Side-chain swaps in a minibinder against an Actinocatenispora N-acetyltransferase domain-containing protein

The target is an N-acetyltransferase domain-containing protein from Actinocatenispora, or possibly one domain of it: MISVRPVPPDDAALTTLGVADPPPWALCLLAERDGTAVGCCVLTGAPPGPPGVVELVRIDTLVVLPGVAGAERALLTAAERFAARLGASAVLLAEYRPGIEVAGYRPTDDGYRKPLPQR

The starting design is a helical minibinder of 85 residues: MRVVEKLKEKRGKFNPEIHKKAYKEEGSLGAFIAFLVQLDLDIDFLEELSEEEVKKLKEAFKKYIEEHEDNPEDGLETLIELLKQ

A model of the two together, with the target as the first chain:
Amino acid sequence: MISVRPVPPDDAALTTLGVADPPPWALCLLAERDGTAVGCCVLTGAPPGPPGVVELVRIDTLVVLPGVAGAERALLTAAERFAARLGASAVLLAEYRPGIEVAGYRPTDDGYRKPLPQR
Amino acid sequence: MRVVEKLKEKRGKFNPEIHKKAYKEEGSLGAFIAFLVQLDLDIDFLEELSEEEVKKLKEAFKKYIEEHEDNPEDGLETLIELLKQ
């Protein structure tokens, strides 16, 4: 069972997973399996764009240990729930990841976006 | 409202430079994320609020950051009052 929980940006597990100096305002999520850190992601807003640009939650970093089934999906699901709760129109994934298109992300000028249901 | 209790607990403890930097670099949503992080608000806490309560919080915060950038403690008290309505 993969669980996901928030951690402070200076949490030692982030450094161990190779995430250096996330922004102090970032929401950092840690994925765990049986109490062991197996992945993480860093969530921020997107940089300001032209007026009228829709609000996005950006996944700045997404790290999963090799061979840990379900960790990436658990992190994406948690990020997407957070973004939807805030009323964001989409999640922006900054870096390509294999198979991300199956998860509903499509290429854009600034990375890969998954539209979120509007409420 | 439980978020009002969190705001009262955080009086004098906010770092407004973090909000300003997030706003400058990531716009109003980034500043709101920074605000939530400073309040220890996360996915689980946000899910305890209704959708209307989250919208109210986001709108109140937008007024706070846009109207009180020079006087962040005055802005915090205004935010608390807006949320009590």
């Amino acid at each position: 069972m993969i669980s996901v929980r928030p951690v402070p940006p200076d949490d030692a597990a982030l450094t161990t997973l190779g995430v250096a100096d996330p922004p102090p305002w970032a929401l950092c999520l840690l994925a765990e399996r049986d109490g062991t850190a197996v992945g993480c992601c860093v969530l921020t807003g997107a940089p300001p764009g032209p007026p009228g640009v829709v609000e996005l939650v950006r996944i700045d970093t997404l790290v999963v240990l090799p061979g840990v089934a379900g960790a990436e999906r658990a992190l994406l699901t948690a990020a997407e729930r957070f973004a939807a709760r805030l009323g964001a129109s989409a999640v922006l994934l900054a870096e390509y990841r294999p198979g991300i298109e199956v998860a509903g992300y499509r290429p854009t000028d600034d990375g890969y976006r998954k539209p979120l249901p509007q409420r | 409202m439980r978020v009002v209790e969190k705001l009262k607990e955080k009086r004098g403890k906010f770092n407004p430079e973090i909000h300003k930097k997030a706003y400058k670099e990531e716009g109003s949503l980034g500043a709101f994320i920074a605000f939530l992080v400073q309040l220890d608000l996360d996915i689980d806490f946000l899910e305890e609020l209704s959708e209307e309560e989250v919208k109210k919080l986001k709108e109140a915060f937008k007024k706070y950051i846009e109207e009180h950038e020079d006087n962040p403690e005055d802005g915090l008290e205004t935010l608390i009052e807006l949320l009590k309505q």

The site on the target includes W25 in a loop, the strand residues L27, T44, G45, E55 and L56, and a helix bearing R81, F82, R85 and L86. Together with the target's R119, these offer a mixture of hydrophobic surface and charged groups. The binder's second helix lies against W25, its third spans the strands and the target helix, and its fourth and fifth reach the arginines. All structures and outcomes here are computed, not measured, so read every effect on binding as a prediction.

Step 1. The swap H19V changes a residue in the binder's second helix that has no lasting contact with the target. The modelled interaction gets stronger, and H19V is carried forward. V19 has no regular partner either, but its neighbour I18 now rests against the target's P24. The effect may be indirect, perhaps a small adjustment in how this helix sits.

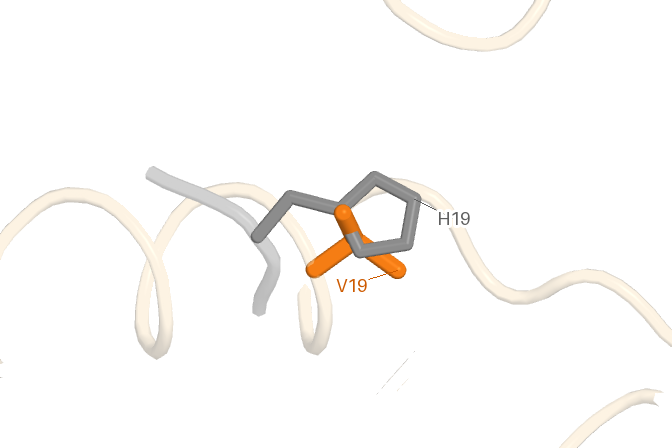
Binder swap H19V, with the old side chain gray and the new one orange; target residues, blue in close-ups, are too distant to be drawn here. Dashes in these pictures mark polar contacts in a single prediction; some don't hold up in repeat predictions, and the text doesn't count them.

Step 2. L46Y/K58Y puts tyrosines into the fourth and fifth helices. Binder L46 lies against the target's F82 and R85, while K58 forms a salt bridge with target E55 and a hydrogen bond to the backbone of target L86. The variant is a much poorer predicted binder and is set aside. Y46 keeps the F82 contact and a backbone hydrogen bond to R85, but no longer nestles against that arginine. Y58 makes only a hydrogen bond to E55. Losing the charge pair is a plausible cost, though either swap could be responsible.

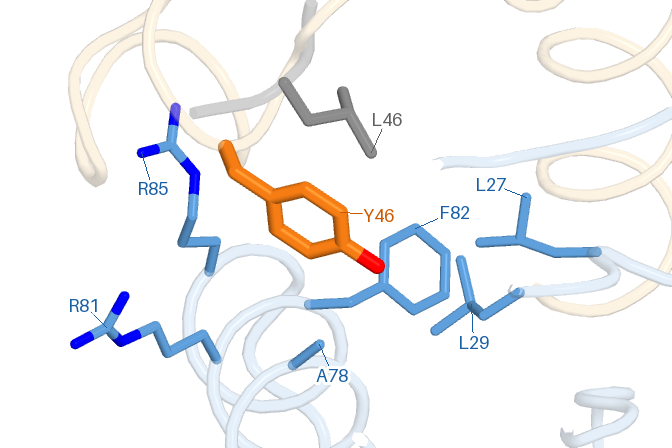
Binder swap L46Y among target L27, L29, A78, R81, F82 and R85, with the old binder laid onto the new pose.

Step 3. A22V/L36K alters an alanine that sits against the target's W25 and a leucine that grazes its F82 and L86. The pair is predicted to impair binding and is not kept. V22 still meets W25 and K36 lies along F82, while binder L29 gains target A88 and binder V37 gains W25. However, binder K21 and E25 lose W25, and I18 loses target P24. The bulkier valine may push the second helix away, or the lysine's charge may suit its hydrophobic surroundings poorly.

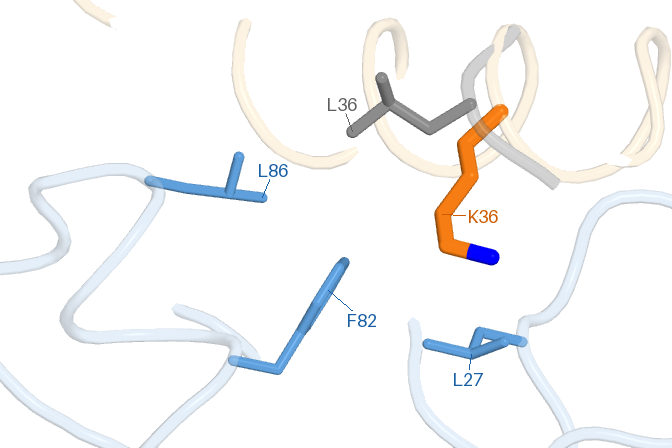
Binder swap L36K beside target L27, F82 and L86.

Step 4. I33N changes a third-helix residue that contacts the target's T44, F82 and L86. The design underperforms badly in silico and is dropped. No reliable pose emerges, so N33 cannot be assigned any contacts. Asparagine is close to isoleucine in size, but its amide needs hydrogen-bond partners, which phenylalanine and leucine side chains do not readily offer. This single swap suggests that position 33 needs to be hydrophobic.

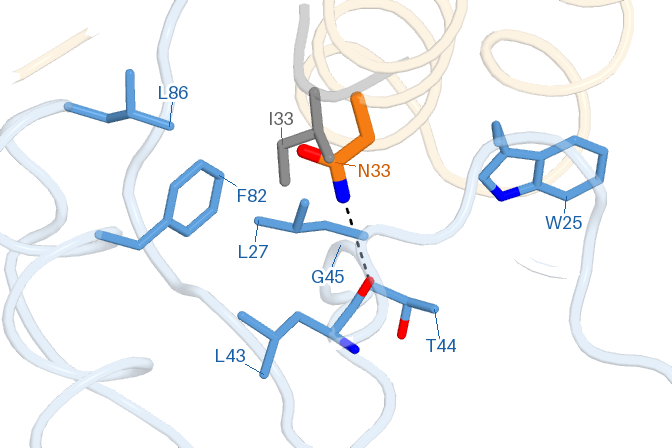
Binder swap I33N with target W25, L27, L43, T44, G45, F82 and L86.

Step 5. K21M/L46G replaces the lysine that leans on target W25 and the leucine that meets target F82 and R85. Predicted binding is essentially unchanged, and the best design so far still carries H19V alone. M21 maintains the W25 contact, whereas G46 has no stable partner. Nearby, binder I43 picks up the target's L29, and binder F45 picks up R85. These neighbours may compensate for the missing leucine, or a gain from methionine may offset a loss from glycine.

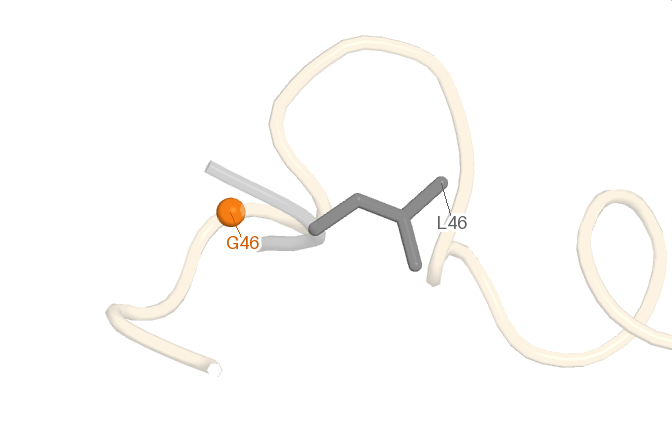
Binder swap L46G, with the old binder laid onto the new pose and no target residue near enough to draw.

Step 6. K13R/K21P exchanges two lysines: K13, in the first helix with no regular target contact, and K21, against target W25. The result is a better predicted binder, and both swaps join H19V. R13 stays out of the interface, P21 touches W25, and binder I18 loses its contact with target P24. Proline rings often sit favorably against aromatic rings, which could outweigh proline's usual cost in a helix. This step alone cannot divide the credit between the swaps.

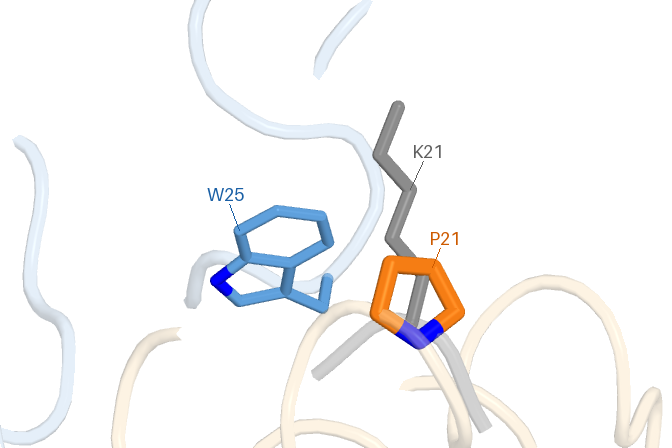
Binder swap K21P next to target W25.

Step 7. D42R reverses the charge of a loop residue that only brushes the target's P6. The modelled interaction gets weaker, so D42 stays. R42 makes fuller contact with P6, but binder I43 loses a contact it has by now made with target R85. A positive charge may be unwelcome on the way into a helix that faces target arginines, or the longer side chain may shift the loop. An added contact is not necessarily a net gain.

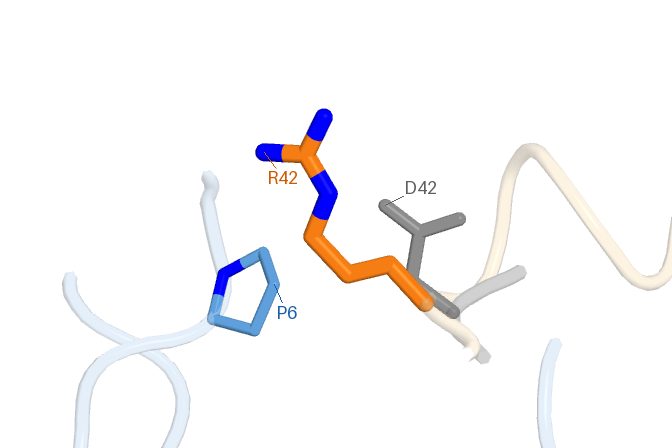
Binder swap D42R next to target P6.

Step 8. L29Y/S50W introduces two aromatic side chains. Binder L29 fits against the target's E55 and L56, and S50, in a loop, has only glancing contact with target R85. The swaps are predicted to impair binding severely, and neither is retained. The binder can no longer be placed with confidence. Crowding by tyrosine at the more closely engaged position 29 is a reasonable guess, but the tryptophan may also contribute.

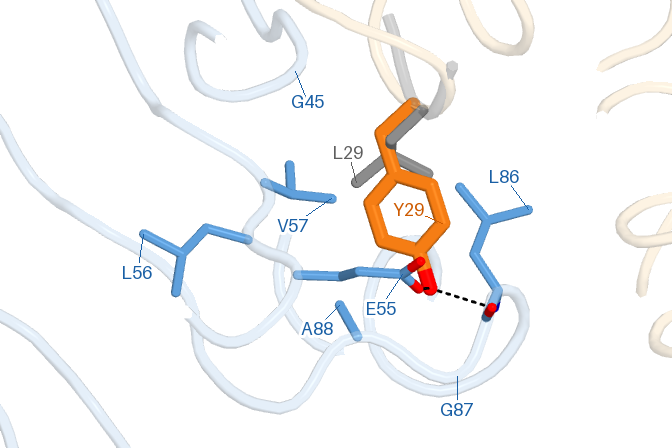
Binder swap L29Y with target G45, E55, L56, V57, L86, G87 and A88.

Step 9. In E26V/I33W, the original glutamate lies against the target's W25, T44 and G45, hydrogen bonding to W25 and to the backbone of G45. Binder I33 meets target T44, F82 and L86. This is a far poorer predicted binder than the best design so far, and it is discarded. With no trustworthy pose to inspect, only chemistry suggests why: a valine side chain cannot make the glutamate's hydrogen bonds, and tryptophan may be too large for the isoleucine's space.

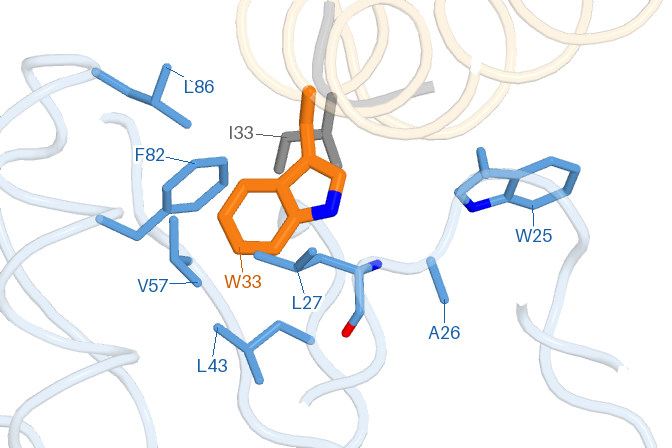
Binder swap I33W with target W25, A26, L27, L43, V57, F82 and L86.

Step 10. L41I/I43L trades two side chains for their isomers. Binder L41 is a loop residue without a consistent target partner, and I43, in the fourth helix, currently rests against target R81 and R85. The variant outperforms the best design so far in silico and takes its place. I41 remains out of contact, L43 meets the same arginines, and binder L36 now settles against target L86. Moving a branch point changes shape, and leucine favors helices more than isoleucine does. Either effect might refine the fit, though neither swap is tested alone.

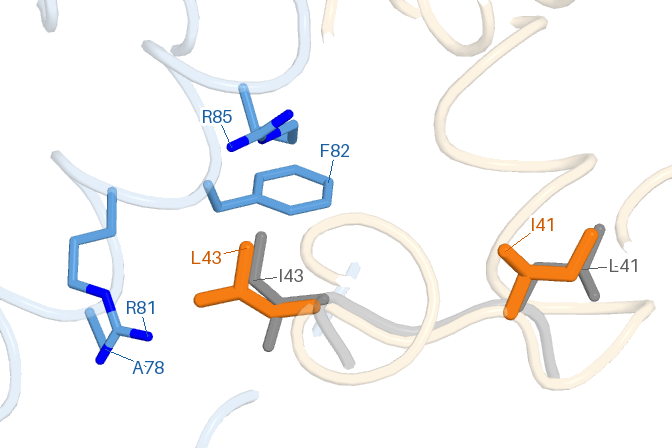
Binder swaps I43L and L41I with target A78, R81, F82 and R85.

Step 11. P21K returns lysine to the position where proline touches target W25. The modelled interaction weakens, and P21 is retained. K21 also reaches W25, but binder L43 loses target R85. Because R13 is present in both designs, this comparison isolates a benefit of proline over lysine. Its compact ring may suit the tryptophan better, or its effect on the backbone may help seat the binder.

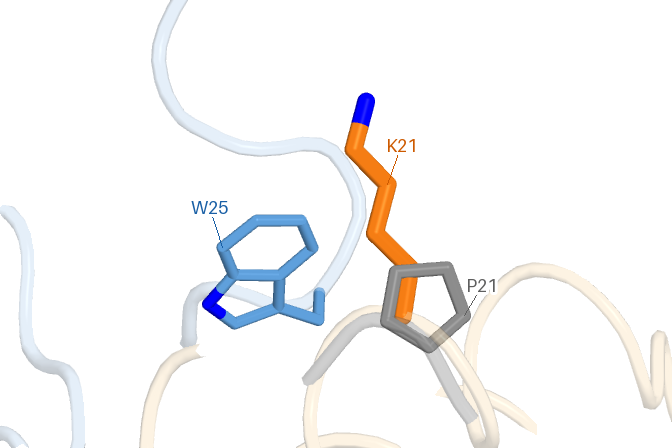
Binder swap P21K beside target W25.

Step 12. S28I replaces a small polar residue in the third helix that lies just within reach of target E55. The swap is predicted to impair binding and is left behind. I28 finds no stable partner. Farther away, binder L43 trades target R85 for F82, and binder K55 comes close to target R119. These distant changes suggest a shift of the binder that brings two positive charges unfavorably close.

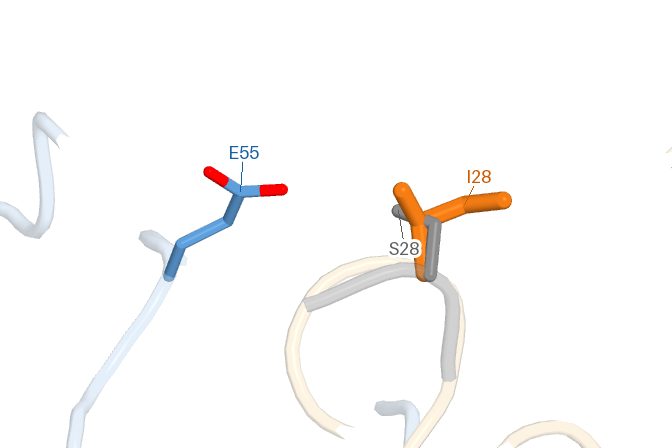
Binder swap S28I near target E55.

Step 13. P21K/F35L changes the proline against target W25 along with a third-helix phenylalanine that has no sustained target contact. The combination underperforms in silico and is not adopted. K21 touches W25 and L35 stays off the target, so the contacts do not explain the result. Losing the proline may be enough, as in step 11, leaving the effect of F35L unknown.

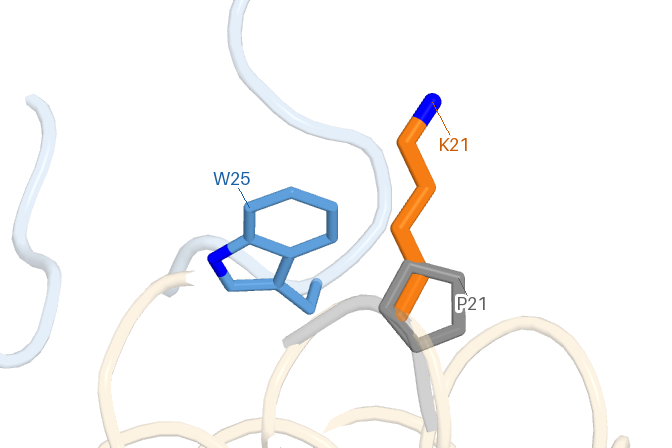
The P21K swap of the binder pair P21K/F35L, with target W25.

Step 14. P21K/E77D pairs the same change beside target W25 with the shortening of a sixth-helix glutamate that does not engage the target. The outcome is a poorer predicted binder, and the best design so far stands. K21 again meets W25, and D77 has no regular partner. The missing proline is the simplest explanation, since it is shared with steps 11 and 13.

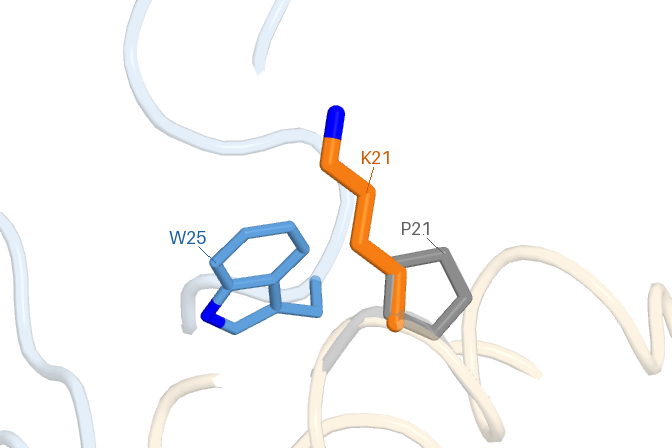
The P21K swap of the binder pair P21K/E77D, with target W25.

Step 15. E26Q/S28D in effect moves a negative charge two positions along the binder. E26 hydrogen bonds to target W25 and the G45 backbone, while S28 skims target E55. The modelled interaction becomes weaker, and both swaps are dropped. Q26 hydrogen bonds to the target's T44 and the backbone of its G45 and A46, but leaves W25 altogether. D28 makes no lasting contact. The new bonds may not repay the loss of the tryptophan, and the aspartate may also be repelled by E55.

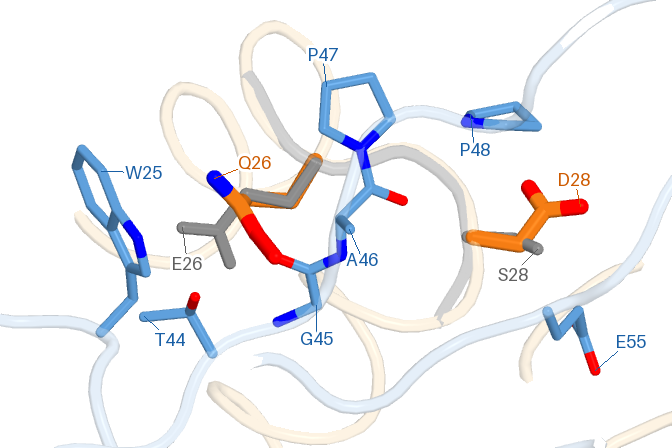
Binder swaps E26Q and S28D with target W25, T44, G45, A46, P47, P48 and E55.

Step 16. E26F/E47R replaces two glutamates, one lodged against target W25, T44 and G45, the other in a salt bridge with target R81. The variant underperforms by a wide margin in silico and is rejected. Its position on the target is too uncertain to read contacts from. Phenylalanine lacks the hydrogen-bonding group of E26, and R47 would face a like charge, so both swaps are plausible causes.

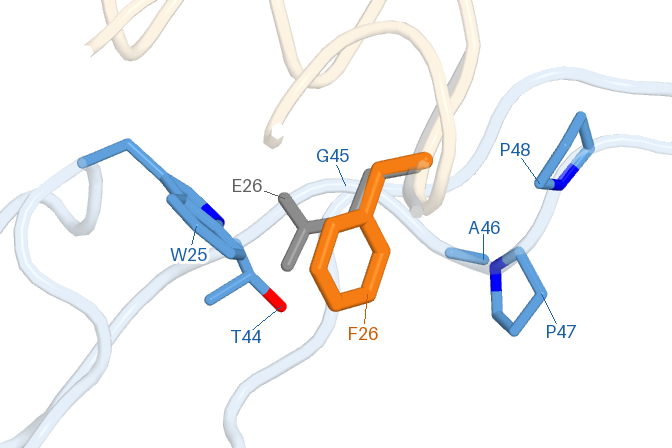
Binder swap E26F with target W25, T44, G45, A46, P47 and P48, the variant laid onto the earlier design's pose.

Step 17. I33Y/V37Y changes two third-helix residues: I33, against target T44, F82 and L86, and V37, against target L27. The pair is predicted to impair binding greatly and is not carried forward. No dependable bound arrangement is found. These positions lie about one helical turn apart on the same face, where two large rings with polar tips probably cannot fit as the smaller aliphatic side chains do.

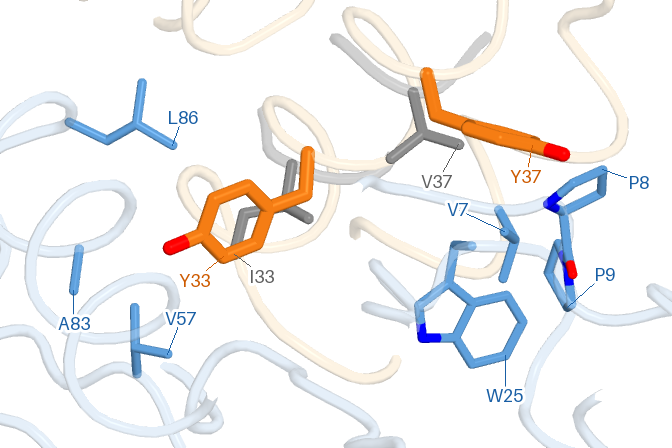
Binder swaps I33Y and V37Y with target V7, P8, P9, W25, V57, A83 and L86.

The best design overall comes from step 10, carries K13R/H19V/K21P/L41I/I43L, and is a far better predicted binder than the start, with a confidently modelled interface: MRVVEKLKEKRGRFNPEIVKPAYKEEGSLGAFIAFLVQLDIDLDFLEELSEEEVKKLKEAFKKYIEEHEDNPEDGLETLIELLKQ

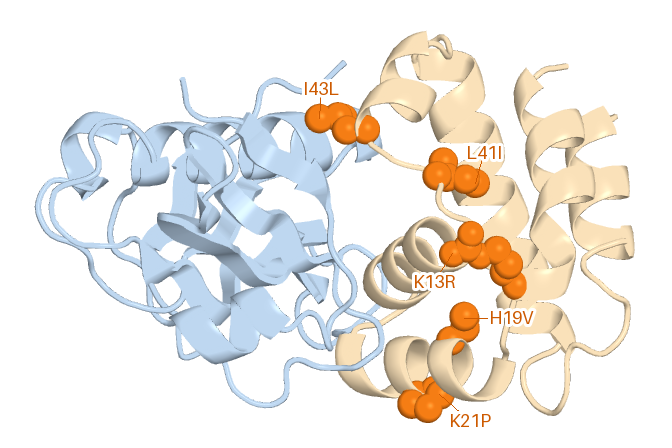
The final complex, with the target pale blue, the binder pale orange and the side chains that differ from the start shown as orange spheres.

The predictions favor a binder that surrounds the target's W25, here using I18, P21, A22, E25, E26 and A34. Proline is preferred to lysine at binder position 21. Glutamate appears to suit position 26, where it hydrogen bonds to both W25 and the target's G45 backbone, although every replacement tried came with a second swap.

On the binder's third helix, the favored designs keep a hydrophobic face of L29, F32, I33, L36 and V37 over the target's L27, L56, F82 and L86. A medium-sized aliphatic side chain looks especially important at position 33. Avoid asparagine there, and be wary of aromatic rings at 29, 33 or 37 and of lysine at 36, all of which fare poorly as parts of paired swaps.

Around this core, the best model pairs opposite charges: binder E47 with target R81, binder E51 with target R119, and binder K58 with target E55. Binder L43 lies along the target's R81 and R85, while L46 seems more negotiable. The predictions also prefer serine to isoleucine at binder position 28, aspartate to arginine at 42 and valine to histidine at 19, so residues with little or no direct contact deserve attention too.